User: This site on a GntR family transcriptional regulator from the Terrabacteria group mixes hydrophobic helix surfaces with charged side chains and exposed loop backbone. How can a binder cover the greasy parts while satisfying the polar groups around them?

The target sequence is: MIQISYKDSRPIHEQVEDGIRRLVVSGALVPGEQLPSVRELASTLAINPNTIARAYRELEMQGYVCKVAGKGSFVSEGVPDDHQRITDLRSAFDEIATELLYLGIDLAALKKQLDKLACAMGGEGQND

The starting design, a 64-residue minibinder, is: NNEEEEEIIEALEMAFEKAVEALKKLRRKSKGNKKAKKLRRKLIILAIMIMVLMQQAMEELQNQ

Co-folded model of the target and the binder:
């Protein structure tokens, strides 16, 4: 049974933020690339332009996006400076890793998994 | 029902992964090509739409 409740749902601007952030982190959007205009994205998604503008502003505050006056919004060239998100992600990682170690996952296997993830992020090549 | 919602989420996840793969492949081909740049922009918008729809579907499942 599908029922949409705006009171219980995450704000739509946060959903747009997450989508764009995931595209940046995955490498589908690259540093220096121009995002769709607020108007174009809002029209295509049938979402209020103010909602899209808010999402772009939040991404800019978090360091994922930079606005260039008269030209639009672009994927930031630098590493996002979002200390709170990093802190939250580190805490969640520690919890997950601790339980994996308790359940008997080999430490060397976890290190190898991190190496795999780092390799996937560092190259445009898919093989290593 | 939850089974239908889960199937929709899985389909959206697959569509998103394909959009990401397409964006990566199109990156080099779009350099200096207006048609390819326009296509890439449309694909970016599509990928964002898929992600928003997937998150909405996941939130609907969570609220049940």

Model: The design uses two helices. On helix 2, Ile44, Ile45, Ile48, Met49 and Val52 cover a target patch that includes Val16, Ile20, Pro36, Leu41 and Leu45. On helix 1, Phe16 rests against target Arg22 and Leu23, while Lys24 and Arg27 hydrogen-bond to the backbone of target Ser26 and Gly27. Every structure and binding effect described here is computed, not measured. Each mutant is built on and compared with the best design so far, called the reference.

User: What does A11E+M51E do?

Model: It is predicted to improve binding greatly, and this mutant becomes the reference. Binder Met51, on helix 2, lies against target Gly19 and Arg22. Glutamate stays against Gly19 and forms a salt bridge with Arg22, although it also presses close to the negative charge of target Asp18. Elsewhere, binder Glu13 gains a salt bridge to Arg22, Gln55 a hydrogen bond to target Asp18, and Val20 a contact with target Ser26. Binder position 11 has no stable contact in either form. Charge pairing around Arg22 is a plausible explanation, though neither substitution is tested alone.

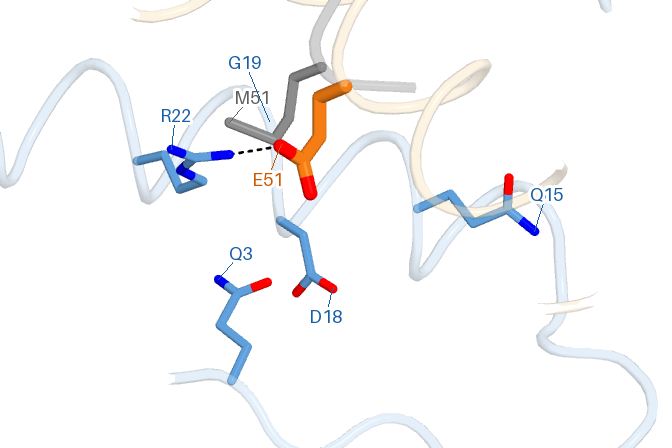
M51E is shown with the old side chain gray, the new one orange, and target residues including Asp18, Gly19 and Arg22 blue. Throughout, dashed lines are the polar contacts of just the one model drawn; the discussion ignores those that don't recur across predictions.

User: How about E59R+Q62E?

Model: The pair is predicted to be tolerated, with no real gain, so the reference stays. Near the end of helix 2, Glu59 hydrogen-bonds to the backbone of target Ser9 and Arg10, whereas arginine only leans on Ser9. Binder position 62 loses a glancing contact with target Lys7. Those interactions seem to contribute little on balance.

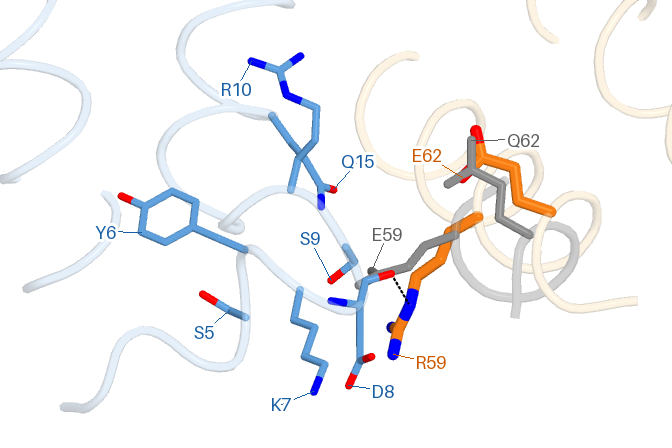
E59R+Q62E is shown beside target Lys7, Asp8, Ser9 and Arg10.

User: What happens with M49L+V52S?

Model: This mutant is less likely to bind, by the model, and is set aside. Binder Met49 covers target Thr44 and Leu45, while leucine reaches only Leu45. Binder Val52 fits against target Gln15 and Val16, and serine trades that fit for a hydrogen bond to Gln15. Both substitutions reduce nonpolar contact, which a hydrogen bond competing with water may not repay.

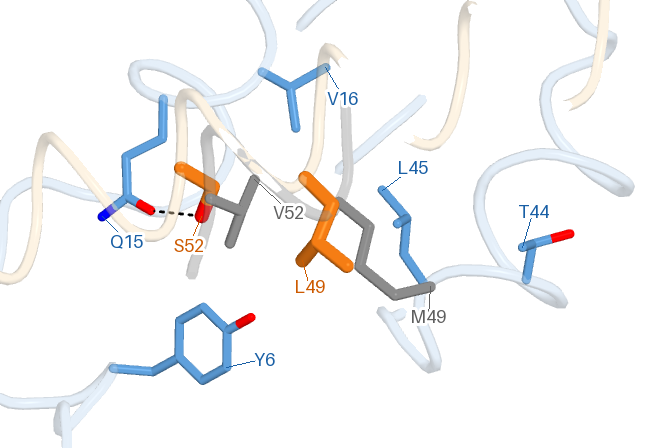
M49L+V52S appears with target Gln15, Val16, Thr44 and Leu45.

User: And I48Y+V52H?

Model: It is predicted to be severely damaging, and is not kept. In the reference, binder Ile48 nestles among target Val16, Ile20 and Leu41, with binder Val52 one helical turn away. The mutant cannot be placed reliably on the target, so its contacts are unknown. Two larger rings bearing polar groups may not fit where compact aliphatic side chains do.

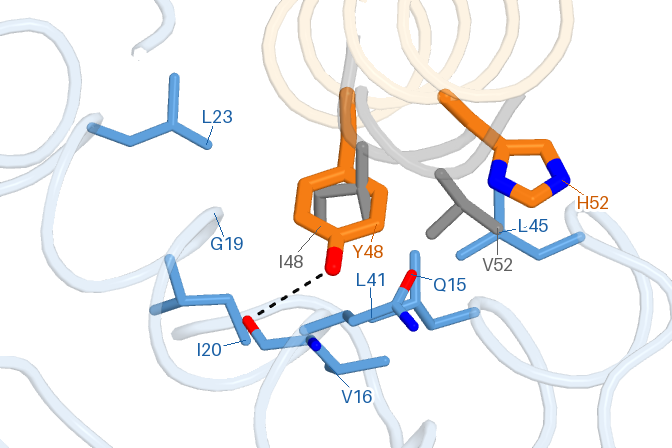
I48Y+V52H is drawn with target Gln15, Val16, Ile20 and Leu41.

User: How does R40N+M49L fare?

Model: Predicted binding is about unchanged, and the reference stands. Binder Arg40, early in helix 2, forms a salt bridge with target Glu33 and a hydrogen bond to the backbone of target Ala28. The shorter, neutral asparagine makes only a hydrogen bond to Glu33. Binder Leu49 again gives up target Thr44. Because M49L is tolerated here, V52S looks the likelier source of harm in M49L+V52S.

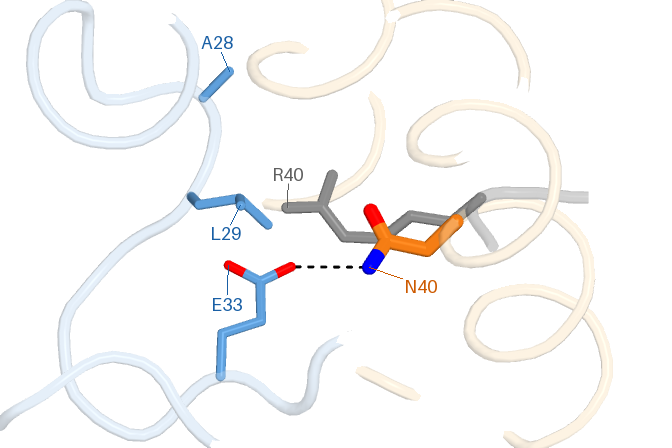
R40N is shown near target Ala28, Leu29 and Glu33.

User: What is the effect of I48M+E59Q?

Model: It is predicted to impair binding, so the reference is unchanged. Binder Met48 keeps isoleucine's partners and also reaches target Gly19 and Leu23, but binder Val52 loses its hold on target Gln15 and Val16. Binder Gln59 touches target Arg10 without glutamate's backbone hydrogen bonds. The longer, flexible methionine may unsettle its neighbour, so touching more residues need not mean fitting better.

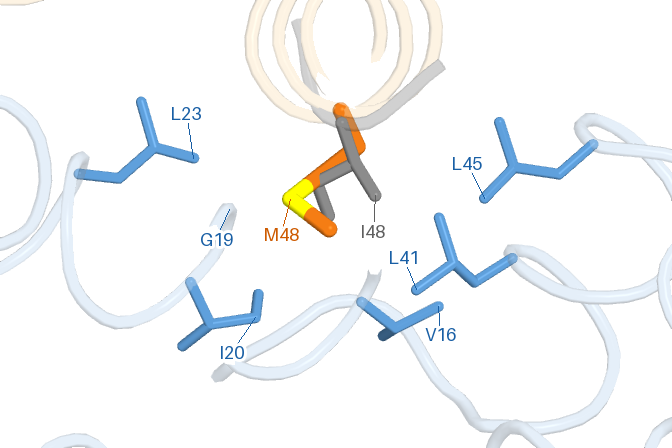
I48M sits among target Val16, Gly19, Ile20, Leu23 and Leu41.

User: What about L23I+E59Q?

Model: This pair is predicted to be advantageous, and both substitutions join A11E+M51E in the reference. On binder helix 1, Ile23 contacts target Ala28, as leucine does. Binder Gln59 stays against target Ser9 and keeps the backbone hydrogen bond to target Arg10, though not the one to Ser9. Binder Lys24 now reaches target Ala28 and Ile48 reaches target Leu23, while binder Val20 leaves target Ser26. The helices may settle more snugly, but the contacts do not say which substitution helps. The result also casts suspicion on I48M in the previous mutant.

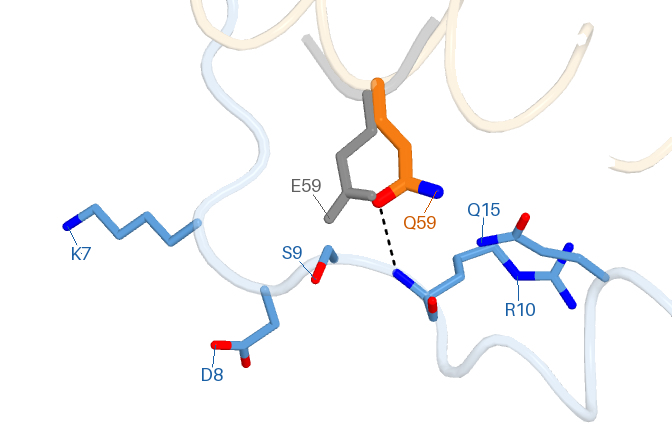
E59Q appears beside target Ser9, Arg10 and Gln15.

User: What does M14Q+K34P do?

Model: By the model, it is about as likely to bind as the reference, which stays. Neither binder position engages the target before or after. Proline usually disrupts a helix, but position 34 lies near the start of helix 2, where it may be easier to accommodate.

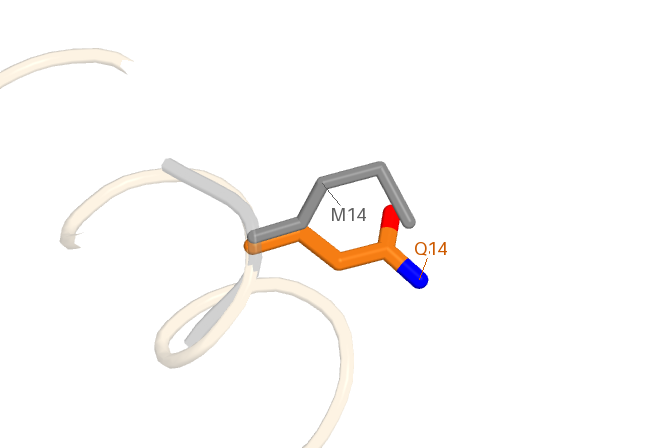
M14Q is shown with no target residue close enough to draw.

User: And F16A+R28N?

Model: This mutant is far less likely to bind, by the model, and is dropped. Binder Phe16 lies against target Arg22 and Leu23, and alanine reaches neither. Binder Glu13 also loses its salt bridge to Arg22, while Glu51 loses its packing and Gln55 its hydrogen bond with target Asp18. Binder position 28 has no lasting contact either way. The missing ring is the likelier cause, since it may both cover hydrophobic surface and support the nearby polar network.

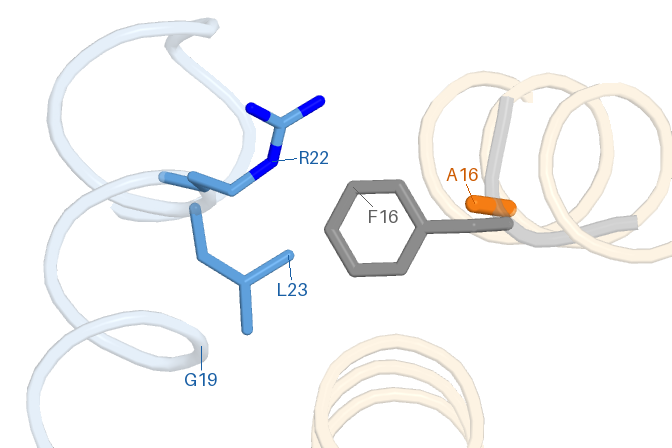
F16A is drawn with target Gly19, Arg22 and Leu23.

User: How does F16K+M49W compare?

Model: It is predicted to impair binding severely, and is also dropped. Binder Lys16 replaces the ring with a positive charge near target Arg22, and the salt bridge from binder Glu13 disappears again. Binder Trp49 retains methionine's contacts with target Thr44 and Leu45. Lost packing and charge repulsion at position 16 could explain the result, though a cost from tryptophan cannot be excluded.

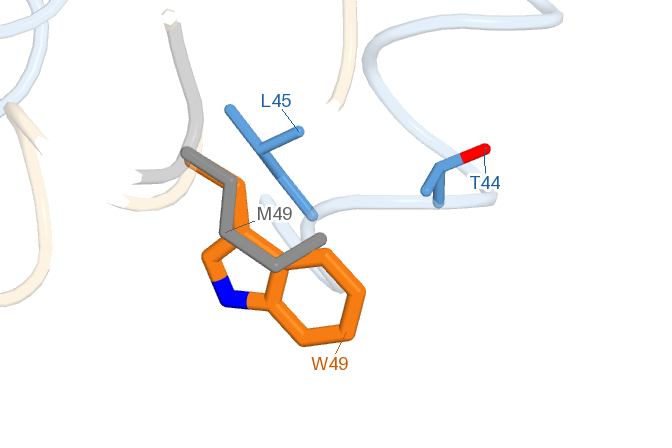
M49W is shown against target Thr44 and Leu45.

User: What happens with K34P+K42A?

Model: The substitutions are predicted to be tolerated without benefit, so neither is carried forward. Both remove lysines from binder helix 2, and neither the old nor the new residues hold on to the target. These charges appear dispensable.

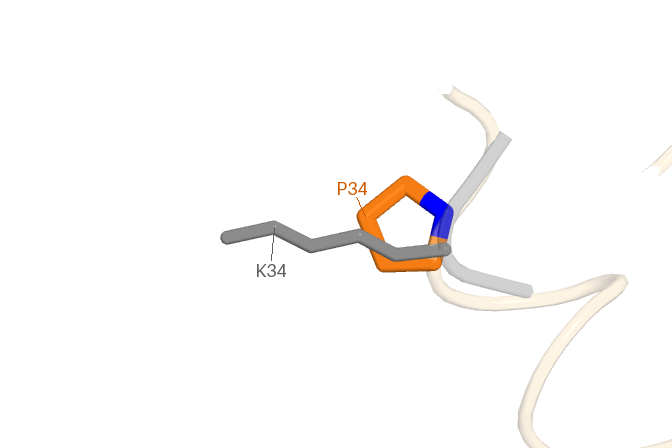
K34P appears with no target residue near enough to draw.

User: What about E13Q+R40Y?

Model: Together they are predicted to be highly damaging, and the reference stays. Neutral Gln13 on the binder loses the salt bridge to target Arg22. Binder Tyr40 lies against target Glu33 and hydrogen-bonds to it, but lacks arginine's salt bridge and its bond to target Ala28. Binder Arg27 pairs with Glu33 instead, Lys24 leaves Ala28, and Glu51 shifts its packing from target Asp18 to Arg22. Since the R40N mutant is tolerated, losing Glu13 is a reasonable suspect, although tyrosine's bulk could also matter.

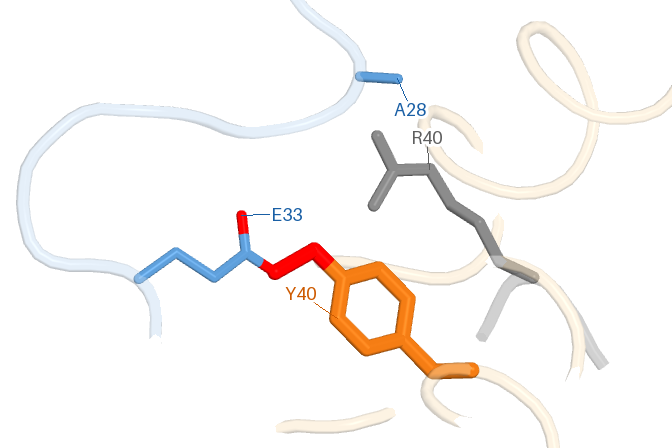
R40Y is drawn beside target Ala28 and Glu33.

User: How does R28E+M49R fare?

Model: It is predicted to leave binding much the same, and is not adopted. Binder position 28 still has no stable partner. Binder Arg49 covers target Thr44 and Leu45 as methionine does, adding a hydrogen bond to the Thr44 backbone. Arginine's hydrocarbon stem can probably stand in for methionine while its charged tip stays exposed.

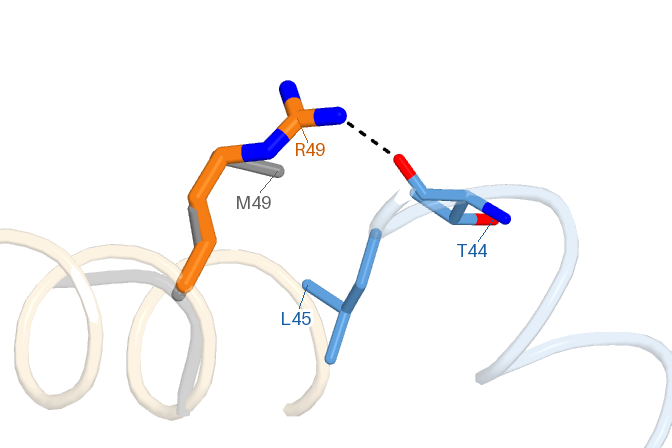
M49R is shown with target Thr44 and Leu45.

User: And R40A+Q62A?

Model: This mutant is predicted to be tolerated, with no clear change, so the reference holds. Binder Ala40 loses arginine's links to target Ala28 and Glu33, and binder Lys24 slips off Ala28. Binder Arg27 gains a salt bridge to Glu33, perhaps compensating. Binder position 62 stays free of the target. Arg40 thus seems replaceable, which points to E13Q or the tyrosine itself as the trouble in E13Q+R40Y.

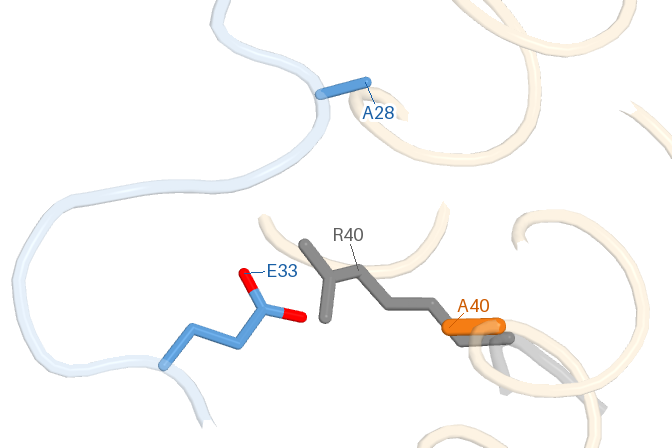
R40A appears near target Ala28 and Glu33.

User: What is the effect of V52Y+M54Q?

Model: It makes the design less likely to bind, by the model, and is set aside. Binder Tyr52 keeps target Gln15 but exchanges Val16 for target Ile12 and Ile47, and binder Glu51 no longer rests on target Asp18. Binder position 54 only grazes target Arg22 in either form. The ring may be too large for the spot that valine fills.

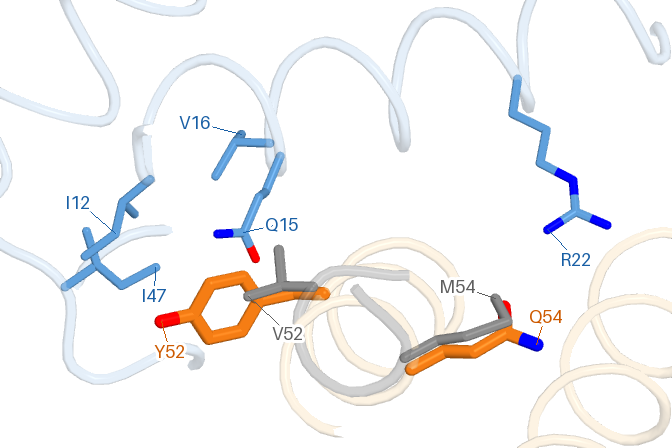
V52Y+M54Q is drawn with target Ile12, Gln15, Val16, Arg22 and Ile47.

User: What does R27N+V52Q do?

Model: The pair is predicted to impair binding, and is not kept. Binder Arg27 hydrogen-bonds to the backbone of target Gly27 and lies along target Val30, whereas asparagine merely brushes Val30. Binder Gln52 touches and hydrogen-bonds to target Gln15 but loses target Val16, as serine and tyrosine do. Either substitution could be responsible.

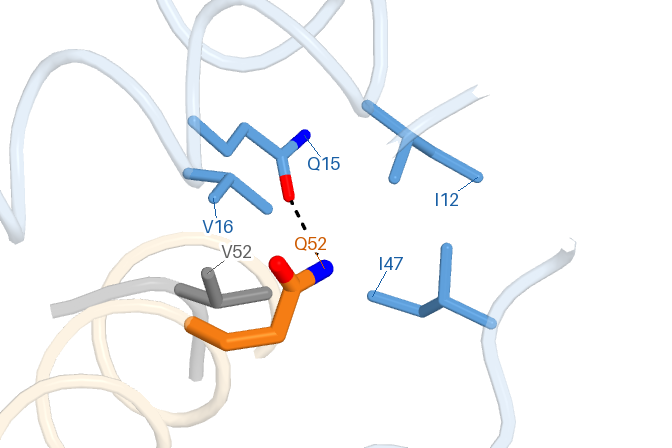
V52Q is shown among target Ile12, Gln15, Val16 and Ile47.

User: Which design is best overall?

Model: It is the one carrying A11E+L23I+M51E+E59Q. By the model, it is far more likely to bind than the starting design, and its interface is predicted with confidence.

Its sequence is: NNEEEEEIIEELEMAFEKAVEAIKKLRRKSKGNKKAKKLRRKLIILAIMIEVLMQQAMQELQNQ

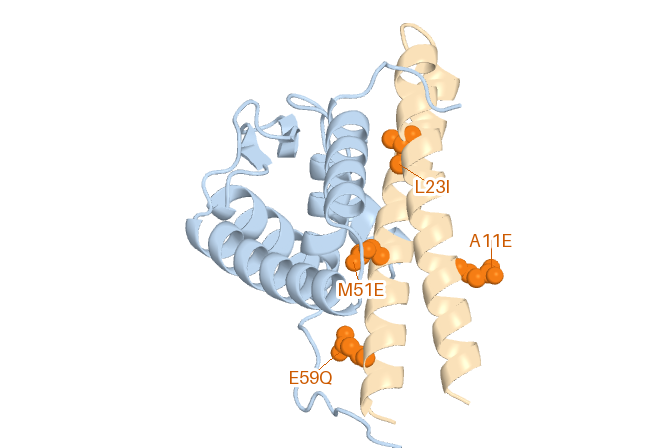
The whole final complex shows the target in pale blue, the binder in pale orange, and side chains that differ from the start as orange spheres.

User: What does this target want from a binder?

Model: The predictions favor compact, branched hydrophobic side chains at binder positions 48 and 52, facing target Val16, Ile20 and Leu41. Around target Arg22, they favor the binder's Phe16 ring together with acidic residues at 13 and 51. The best design also has Ile23 against target Ala28, and Lys24, Arg27 and Gln59 bonding to target backbone. Binder Ile44 and Ile45 extend the hydrophobic face, though no mutant tests them.

Binder position 49 accepts methionine, leucine or arginine, all reaching target Leu45, and position 40 accepts asparagine or alanine. Binder positions 14, 28, 34, 42 and 62 tolerate change.

Because the substitutions come in pairs, these individual preferences are inferences. With that caution, the predictions favor avoiding bulky or polar replacements at 48 and 52, methionine at 48, a small or positive residue at 16, and loss of the negative charge at 13.